Student: How does a small helical protein grip a surface where greasy side chains lie among charged ones, so that covering the first risks stranding the second without water or a partner? My target is a kinase from Cytophaga, possibly just one domain of it.

Target sequence: MIPALILVCGLPGSGKSFFAHHLSKKTAVLYLNSDLLRKELFPDKRSYSEPEKQFVYDTLLARTQSALFDHKPVLVDATFYKQELRIPFYALAQKNNIPLYIFYITADEALIKERTSVTRTDSEADFSVYVKLKDLFEPITLPYKTLVSDKNNIDTLLTNALTYLSNGKK

Starting minibinder, 64 residues: MSAMSEEFLKELVRLLREGRGEEAGRAFVRFIRKEGLSAEEARREVREYMKLMERFEEEMRRRQ

In silico complex, binder last:
Amino acid sequence: MIPALILVCGLPGSGKSFFAHHLSKKTAVLYLNSDLLRKELFPDKRSYSEPEKQFVYDTLLARTQSALFDHKPVLVDATFYKQELRIPFYALAQKNNIPLYIFYITADEALIKERTSVTRTDSEADFSVYVKLKDLFEPITLPYKTLVSDKNNIDTLLTNALTYLSNGKK
Amino acid sequence: MSAMSEEFLKELVRLLREGRGEEAGRAFVRFIRKEGLSAEEARREVREYMKLMERFEEEMRRRQ
């Protein structure tokens, strides 16, 4: 695959990371994940405060930048719920003169509620985070592809994603 | 002013020149964790890392 920057966006419970991980394996693209990075940077306790979020995204951007020097595609998996979190990655793709692809992963809200409530603890707290972030989610203002996650449609999502990547514009 | 040693900076540049930029990024994250930096100090180090990346990119362009 030629060098490109792939952003995979979505709210908690949308199936975003499941999709992103499978796409990265299918395409052999380097996979960077904000949640994994946060756990690496803060292994004991994560506050999810604005300063912590800024630091996680700054570090994610820095890792993306150095990985792109390898002339290989990079997939970045994060909520990207605000424009300010997205814009530095847009600028990075432009600076490197490489294609930018944006996937927005969503799911039916009933399914999201089910997904966020299956754990033996704190399931309702996970849905409340979804509701809060949904209210804060700013529109994506560049071309992007929406993929709707369901219980058994990963192969369909991957086929649609690969088509979008191969056409460069849909 | 950066907390990164000259030895560490040389290692990052070596990785970049060998086409191992993903590994350079991982090494930088390990540095941040190891140093026990405050949030403000850690953010400064991220900015210094990004400046290093920009200087490396400029150097590569000049050699073309």

Tutor: It needs to match both shape and charge across a mostly helical site. Nothing here is measured in a lab: the structures and the verdict on each mutation are computed. Each trial is compared with the parent sequence, the best design up to that point.

Student: In binder helix 3, Arg43 hydrogen-bonds to target Gln54, lies against Phe55 and forms a salt bridge with Asp58. Can you tell me whether R43M improves affinity?

Tutor: No, predicted affinity drops sharply, and no reliable binding arrangement emerges. Methionine keeps a long, greasy chain but probably cannot replace arginine's charged, hydrogen-bonding tip.

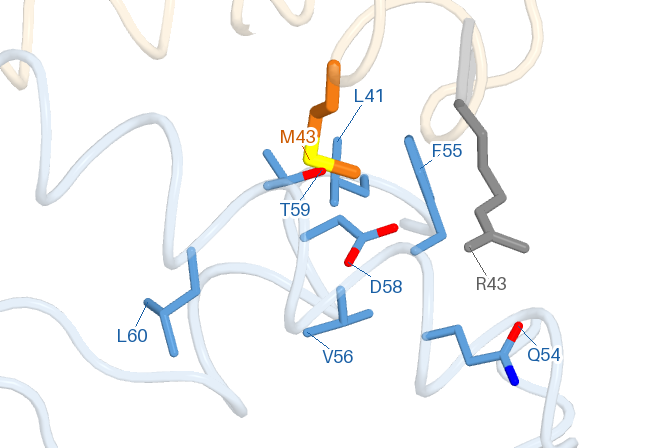
R43M overlaid on the parent's pose near target Gln54, Phe55 and Asp58, with the old side chain gray, the new one orange and target residues blue. Each close-up shows one of several predicted models, with close polar atoms joined by dashes; the description keeps to bonds found in a majority of the models.

Student: Further along that helix, Glu54 pairs with target Lys95. How would you classify the effect of E54D on binding?

Tutor: Increased, in the prediction, so Asp54 joins the parent sequence. It keeps the salt bridge and adds a hydrogen bond to target Gln65, though some binder backbone bonds to target Ser66 and Asp70 disappear. The shorter chain may position its carboxylate better.

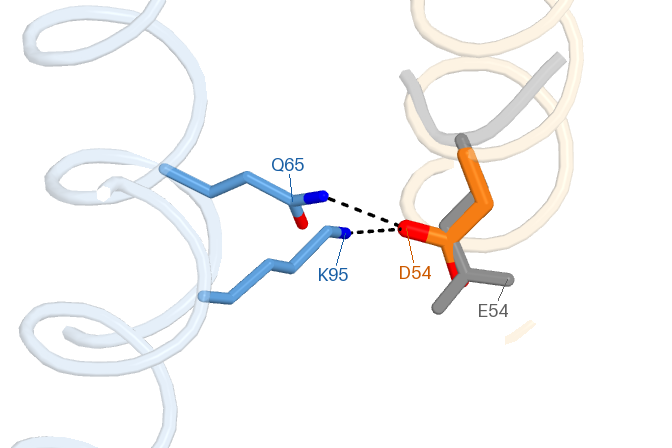
E54D with target Gln65 and Lys95.

Student: Val29, in binder helix 2, rests against target Leu37, Glu40 and Arg63, while binder Ala39 has no stable contact. Is V29I with A39L neutral?

Tutor: No, it's predicted to be highly detrimental. The binder shifts, and neither new residue holds onto the target. Extra bulk may spoil the fit, but either mutation could be responsible.

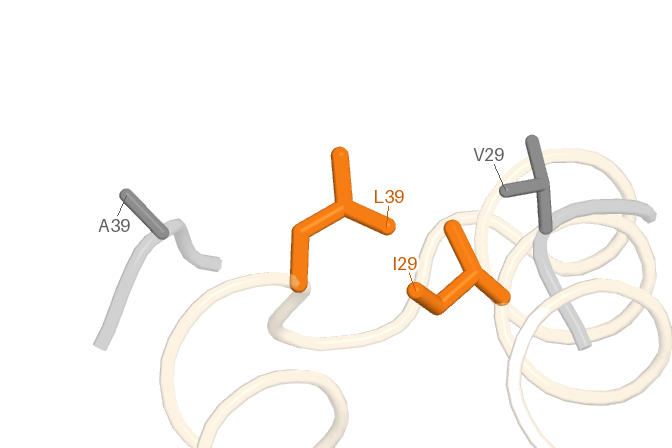
V29I and A39L, with the old binder overlaid on the new pose and no target residue near enough to draw.

Student: Binder Leu16, Met53 and Glu57 all touch target Phe69. Met53 also meets Gln65 and Ser66, and Glu57 pairs with Lys95. Are L16F, A39F, M53K and E57A together likely to make the binder stickier?

Tutor: No, it's expected to be much less sticky. Phe16 and Lys53 touch target Phe69, and Phe39 reaches target Pro51 and Phe55, but Ala57 loses its partners. Removing that salt bridge and adding positive charge in the region of target Lys95 could outweigh the new packing.

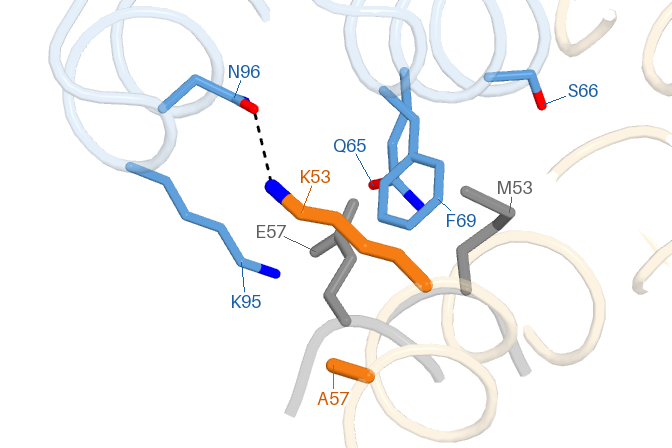
M53K and E57A with target Gln65, Ser66, Phe69 and Lys95.

Student: Back to binder Arg43, against target Gln54, Phe55 and Asp58. Does R43H reduce affinity?

Tutor: Yes, predicted affinity falls steeply, with no convincing complex. Histidine can hydrogen-bond but is shorter and mostly uncharged. Together with methionine, it suggests that this position needs both reach and positive charge.

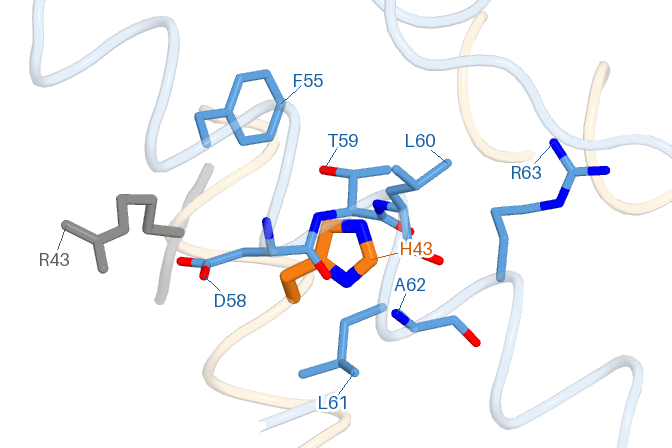
R43H overlaid on the parent's pose near target Phe55 and Asp58.

Student: Ala39, early in binder helix 3, still has no lasting partner. How does A39P affect the thermodynamic favourability of binding?

Tutor: It is essentially unaffected in the prediction, so the parent sequence stays. Pro39 touches target Pro51 without evident benefit. Proline is often tolerated in a helix's first turn, where its missing backbone NH matters little.

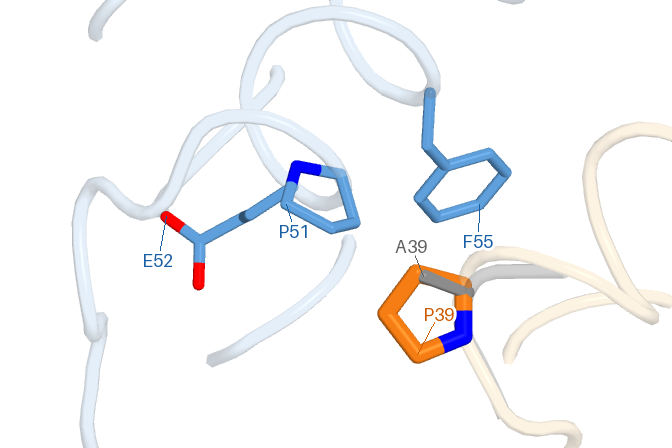
A39P with target Pro51, Glu52 and Phe55.

Student: Binder Glu22, in helix 2, touches target Leu30 and Ala67, pairs with Arg63 and bonds through its backbone to Asp70. Binder Gly25 grazes target Arg63 and Ser66, Ala42 meets Phe55, and Asp54 holds Gln65 and Lys95. Do E22P, G25K, A42D and D54S together improve affinity?

Tutor: No, computed affinity drops heavily, and the binder finds no dependable placement. Acidic partners for target Arg63 and Lys95 vanish, lysine may crowd glycine's spot, and aspartate puts charge beside an aromatic ring. Their individual effects cannot be separated.

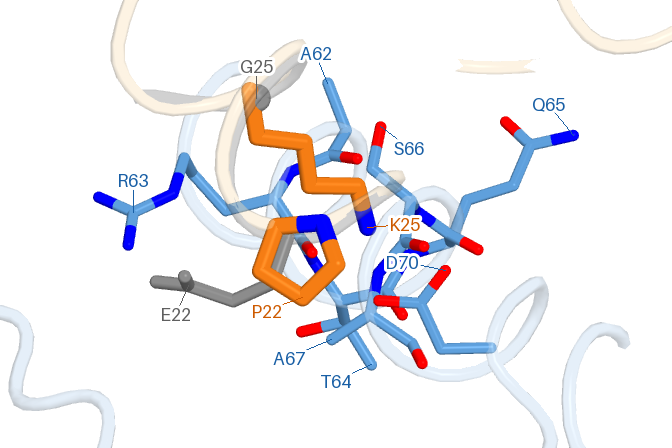
E22P and G25K overlaid on the parent's pose near target Arg63, Ser66, Ala67 and Asp70.

Student: Take binder Glu22 alone, with its salt bridge to target Arg63. Is binding increased, decreased or unchanged by E22K?

Tutor: Greatly decreased, according to the prediction, which settles on no clear complex. Reversing the charge presumably turns attraction to Arg63 into repulsion.

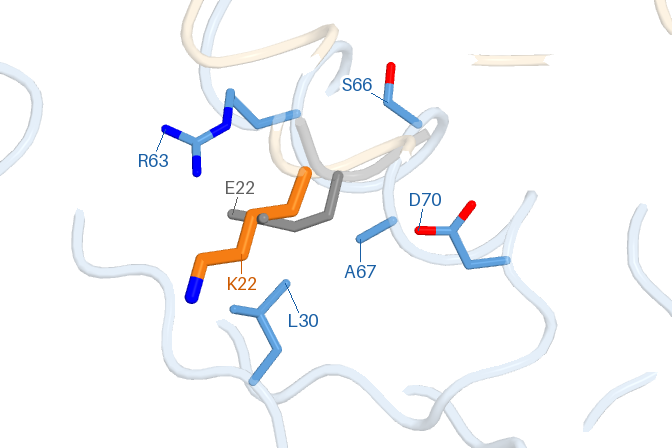
E22K overlaid on the parent's pose near target Leu30, Arg63 and Asp70.

Student: In binder helix 3, Tyr49 touches target Ala62 and hydrogen-bonds to Ser66, while Met50 covers target Leu61 and Ala62. Is Y49F with M50R a neutral change?

Tutor: No, it's predicted to be beneficial, and both mutations carry forward. Phe49 lies against target Ala62 and Ser66, and Arg50 keeps methionine's packing while hydrogen-bonding to target Gln65. The backbone of binder Gly21 and Glu22 now bonds to Ser66, perhaps because removing tyrosine's hydroxyl frees that serine. Neither mutation can take sole credit.

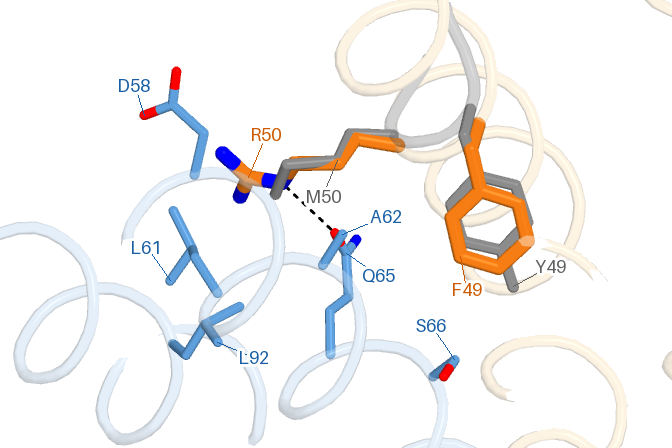
Y49F and M50R with target Leu61, Ala62, Gln65 and Ser66.

Student: Binder Glu6 and Ala39 have no steady partners, Ala42 touches target Phe55, and Met60 touches target Phe69. Are E6D, A39P, A42G and M60R together likely to make it stickier?

Tutor: Yes, it's modelled as stickier, and all four enter the parent sequence. Arg60 still packs against target Phe69 and hydrogen-bonds to its backbone and to His71. Pro39 meets target Pro51, Glu52 and Phe55, Gly42 only brushes Phe55, and Asp6 stays out of contact. A39P alone was neutral earlier, so the gain may come from Arg60's bonds or from glycine letting Pro39 settle closer.

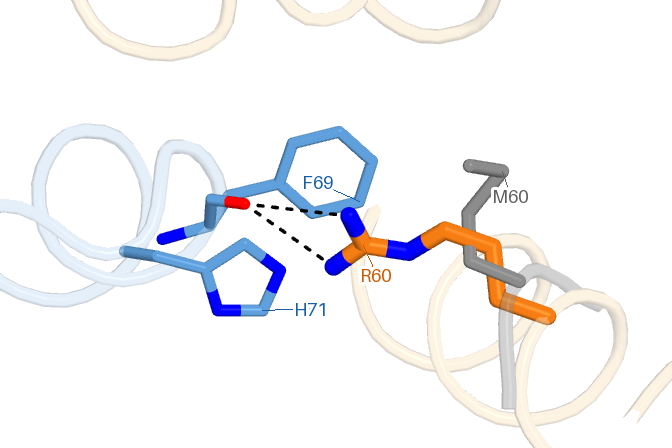
M60R with target Phe69 and His71.

Student: In binder helix 2, Gly21 bonds through its backbone to target Ser66 and Asp70, and Arg33 skims target Glu40 and Pro43. Does G21D with R33E reduce affinity?

Tutor: Yes, predicted affinity is far lower, and the binder docks differently. Asp21 has no stable contact, while Glu33 hydrogen-bonds to target Ser47 and Ser49, close to the like-charged Glu52. In the parent's arrangement, the new acids would probably be repelled by target Asp70 and Glu40.

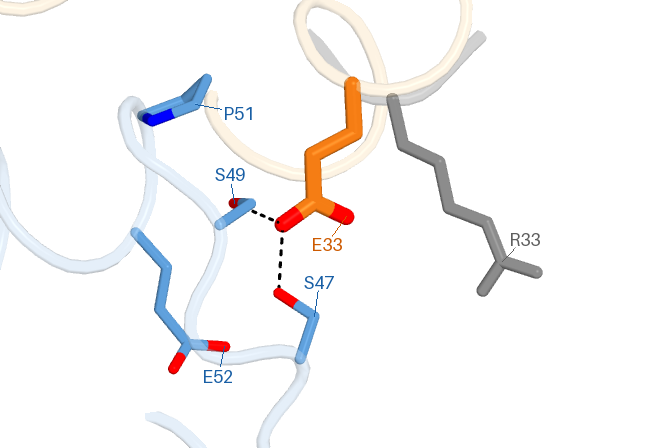
R33E with target Ser47, Ser49, Pro51 and Glu52, the old binder overlaid on the new pose.

Student: Leu16, in binder helix 1, leans on target Phe69. How does L16F alone affect the favourability of binding?

Tutor: The computed favourability is about the same, so leucine stays. Phe16 touches the same ring, suggesting that either hydrophobic side chain serves, and that L16F was probably not the main cause of the fourth trial's loss.

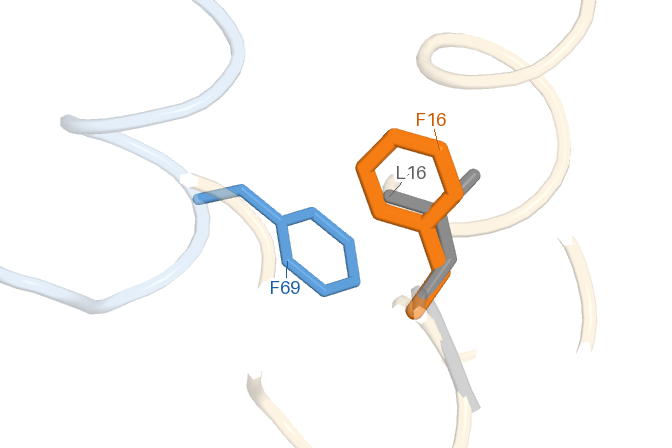
L16F with target Phe69.

Student: Binder Leu16 and Arg60 both meet target Phe69, Glu22 pairs with Arg63, and Pro39 sits against Pro51, Glu52 and Phe55. Would L16Y, E22N, P39E and R60G together improve affinity?

Tutor: No, expected affinity drops sharply, leaving no trustworthy pose. Asparagine lacks the charge for target Arg63, glutamate may be repelled by target Glu52, and glycine gives up arginine's side-chain contacts. Any of these could contribute.

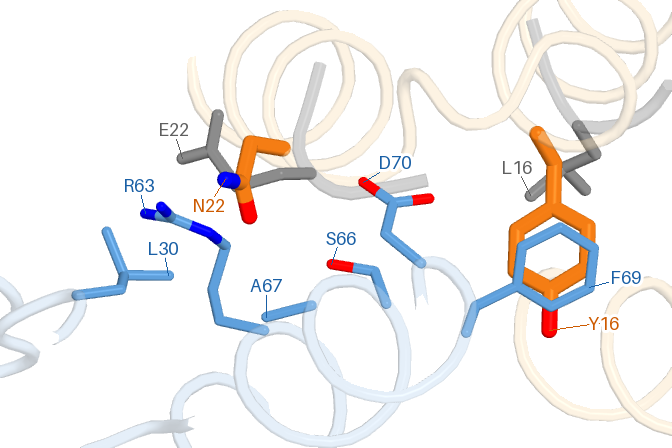
L16Y and E22N overlaid on the parent's pose near target Arg63, Phe69 and Asp70.

Student: Binder Met53 now touches target Ala62, Gln65 and Ser66, and Phe56 touches Phe69. Binder Arg55 has no regular partner, and Glu22 still holds target Arg63. How would you classify E22I, M53A, R55E and F56M together?

Tutor: Predicted binding is greatly decreased, with no well-defined complex. Lost packing at binder positions 53 and 56 might matter, but the salt bridge to Arg63 goes too.

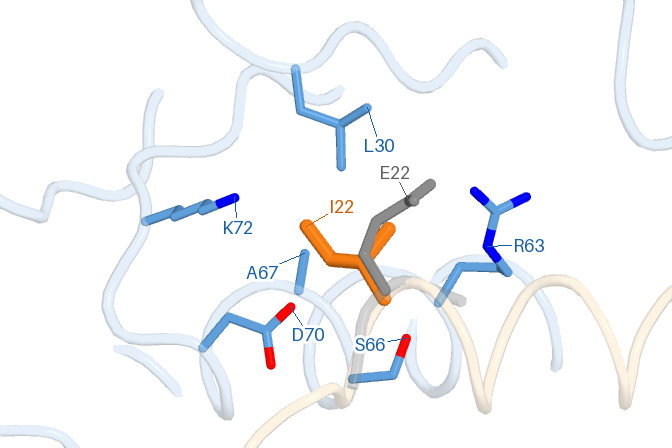
E22I overlaid on the parent's pose near target Leu30, Arg63 and Ala67.

Student: Binder Glu22 also touches the nonpolar target residues Leu30 and Ala67. Is E22I by itself neutral?

Tutor: No, it's strongly detrimental in the prediction, again without a credible pose, so it could account for the previous loss alone. Greasy contact apparently cannot replace the carboxylate. Every replacement tried here removes the negative charge, and every design carrying one fares badly.

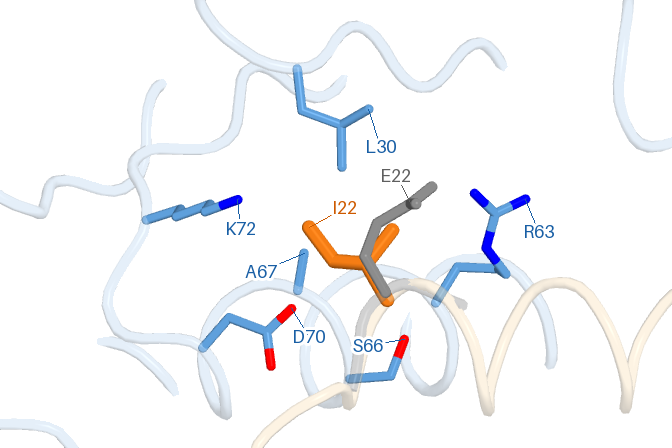
E22I alone, overlaid on the parent's pose near target Leu30, Arg63, Ala67 and Asp70.

Student: Binder Arg50 covers target Leu61 and Ala62 and hydrogen-bonds to Gln65. Is R50M likely to make the binder stickier?

Tutor: No, predicted binding is roughly unchanged, and arginine stays. Methionine keeps the packing without the hydrogen bond, so that bond seems dispensable. This hints that Y49F mattered more in the ninth trial, though other positions have changed since.

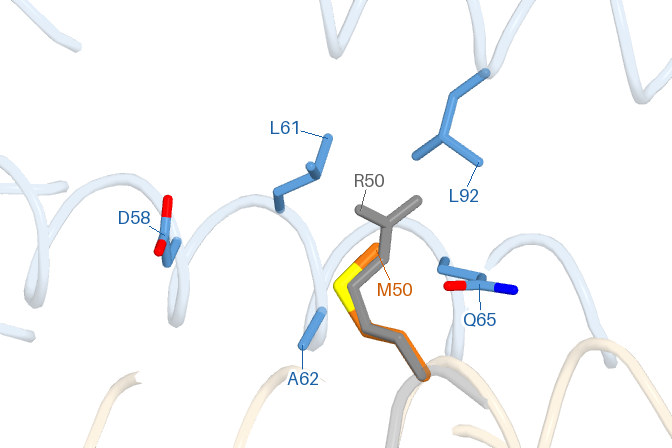
R50M with target Leu61, Ala62 and Gln65.

Student: Which design comes out best overall?

Tutor: The one from the tenth trial, carrying E6D, A39P, A42G, Y49F, M50R, E54D and M60R. It has a confidently modelled interface and is predicted to bind far better than the starting design.

Final sequence: MSAMSDEFLKELVRLLREGRGEEAGRAFVRFIRKEGLSPEEGRREVREFRKLMDRFEEERRRRQ

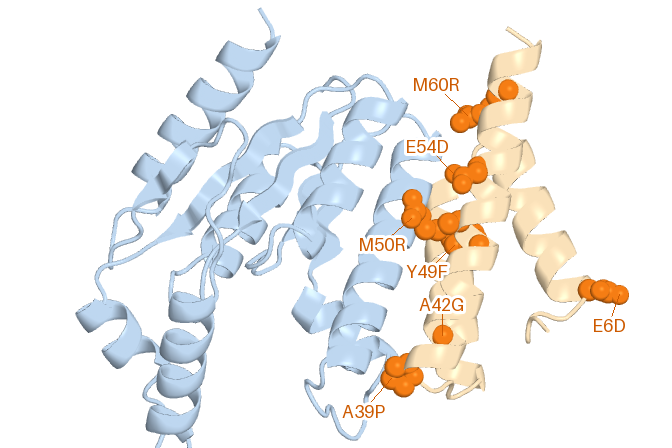
The final complex, with the target pale blue, the binder pale orange and side chains that differ from the start as orange spheres.

Student: What does this target want from a binder?

Tutor: Most clearly, the predictions favor glutamate at binder position 22, facing target Arg63, and arginine at 43, facing target Asp58. They also prefer aspartate to glutamate at 54, beside target Gln65 and Lys95. At 16, leucine or phenylalanine covers target Phe69, and at 50, arginine or methionine covers target Leu61 and Ala62.

With evidence only from combined mutations, they favor binder Phe49 against target Ser66, Pro39 and Gly42 near target Phe55, and Arg60 at target Phe69 and His71, while keeping binder Gly21, Val29, Met53 and Glu57. Avoid neutralizing or reversing the charges at binder positions 22 and 43, and be wary of adding bulk along helix 2 or placing acids opposite the target's own.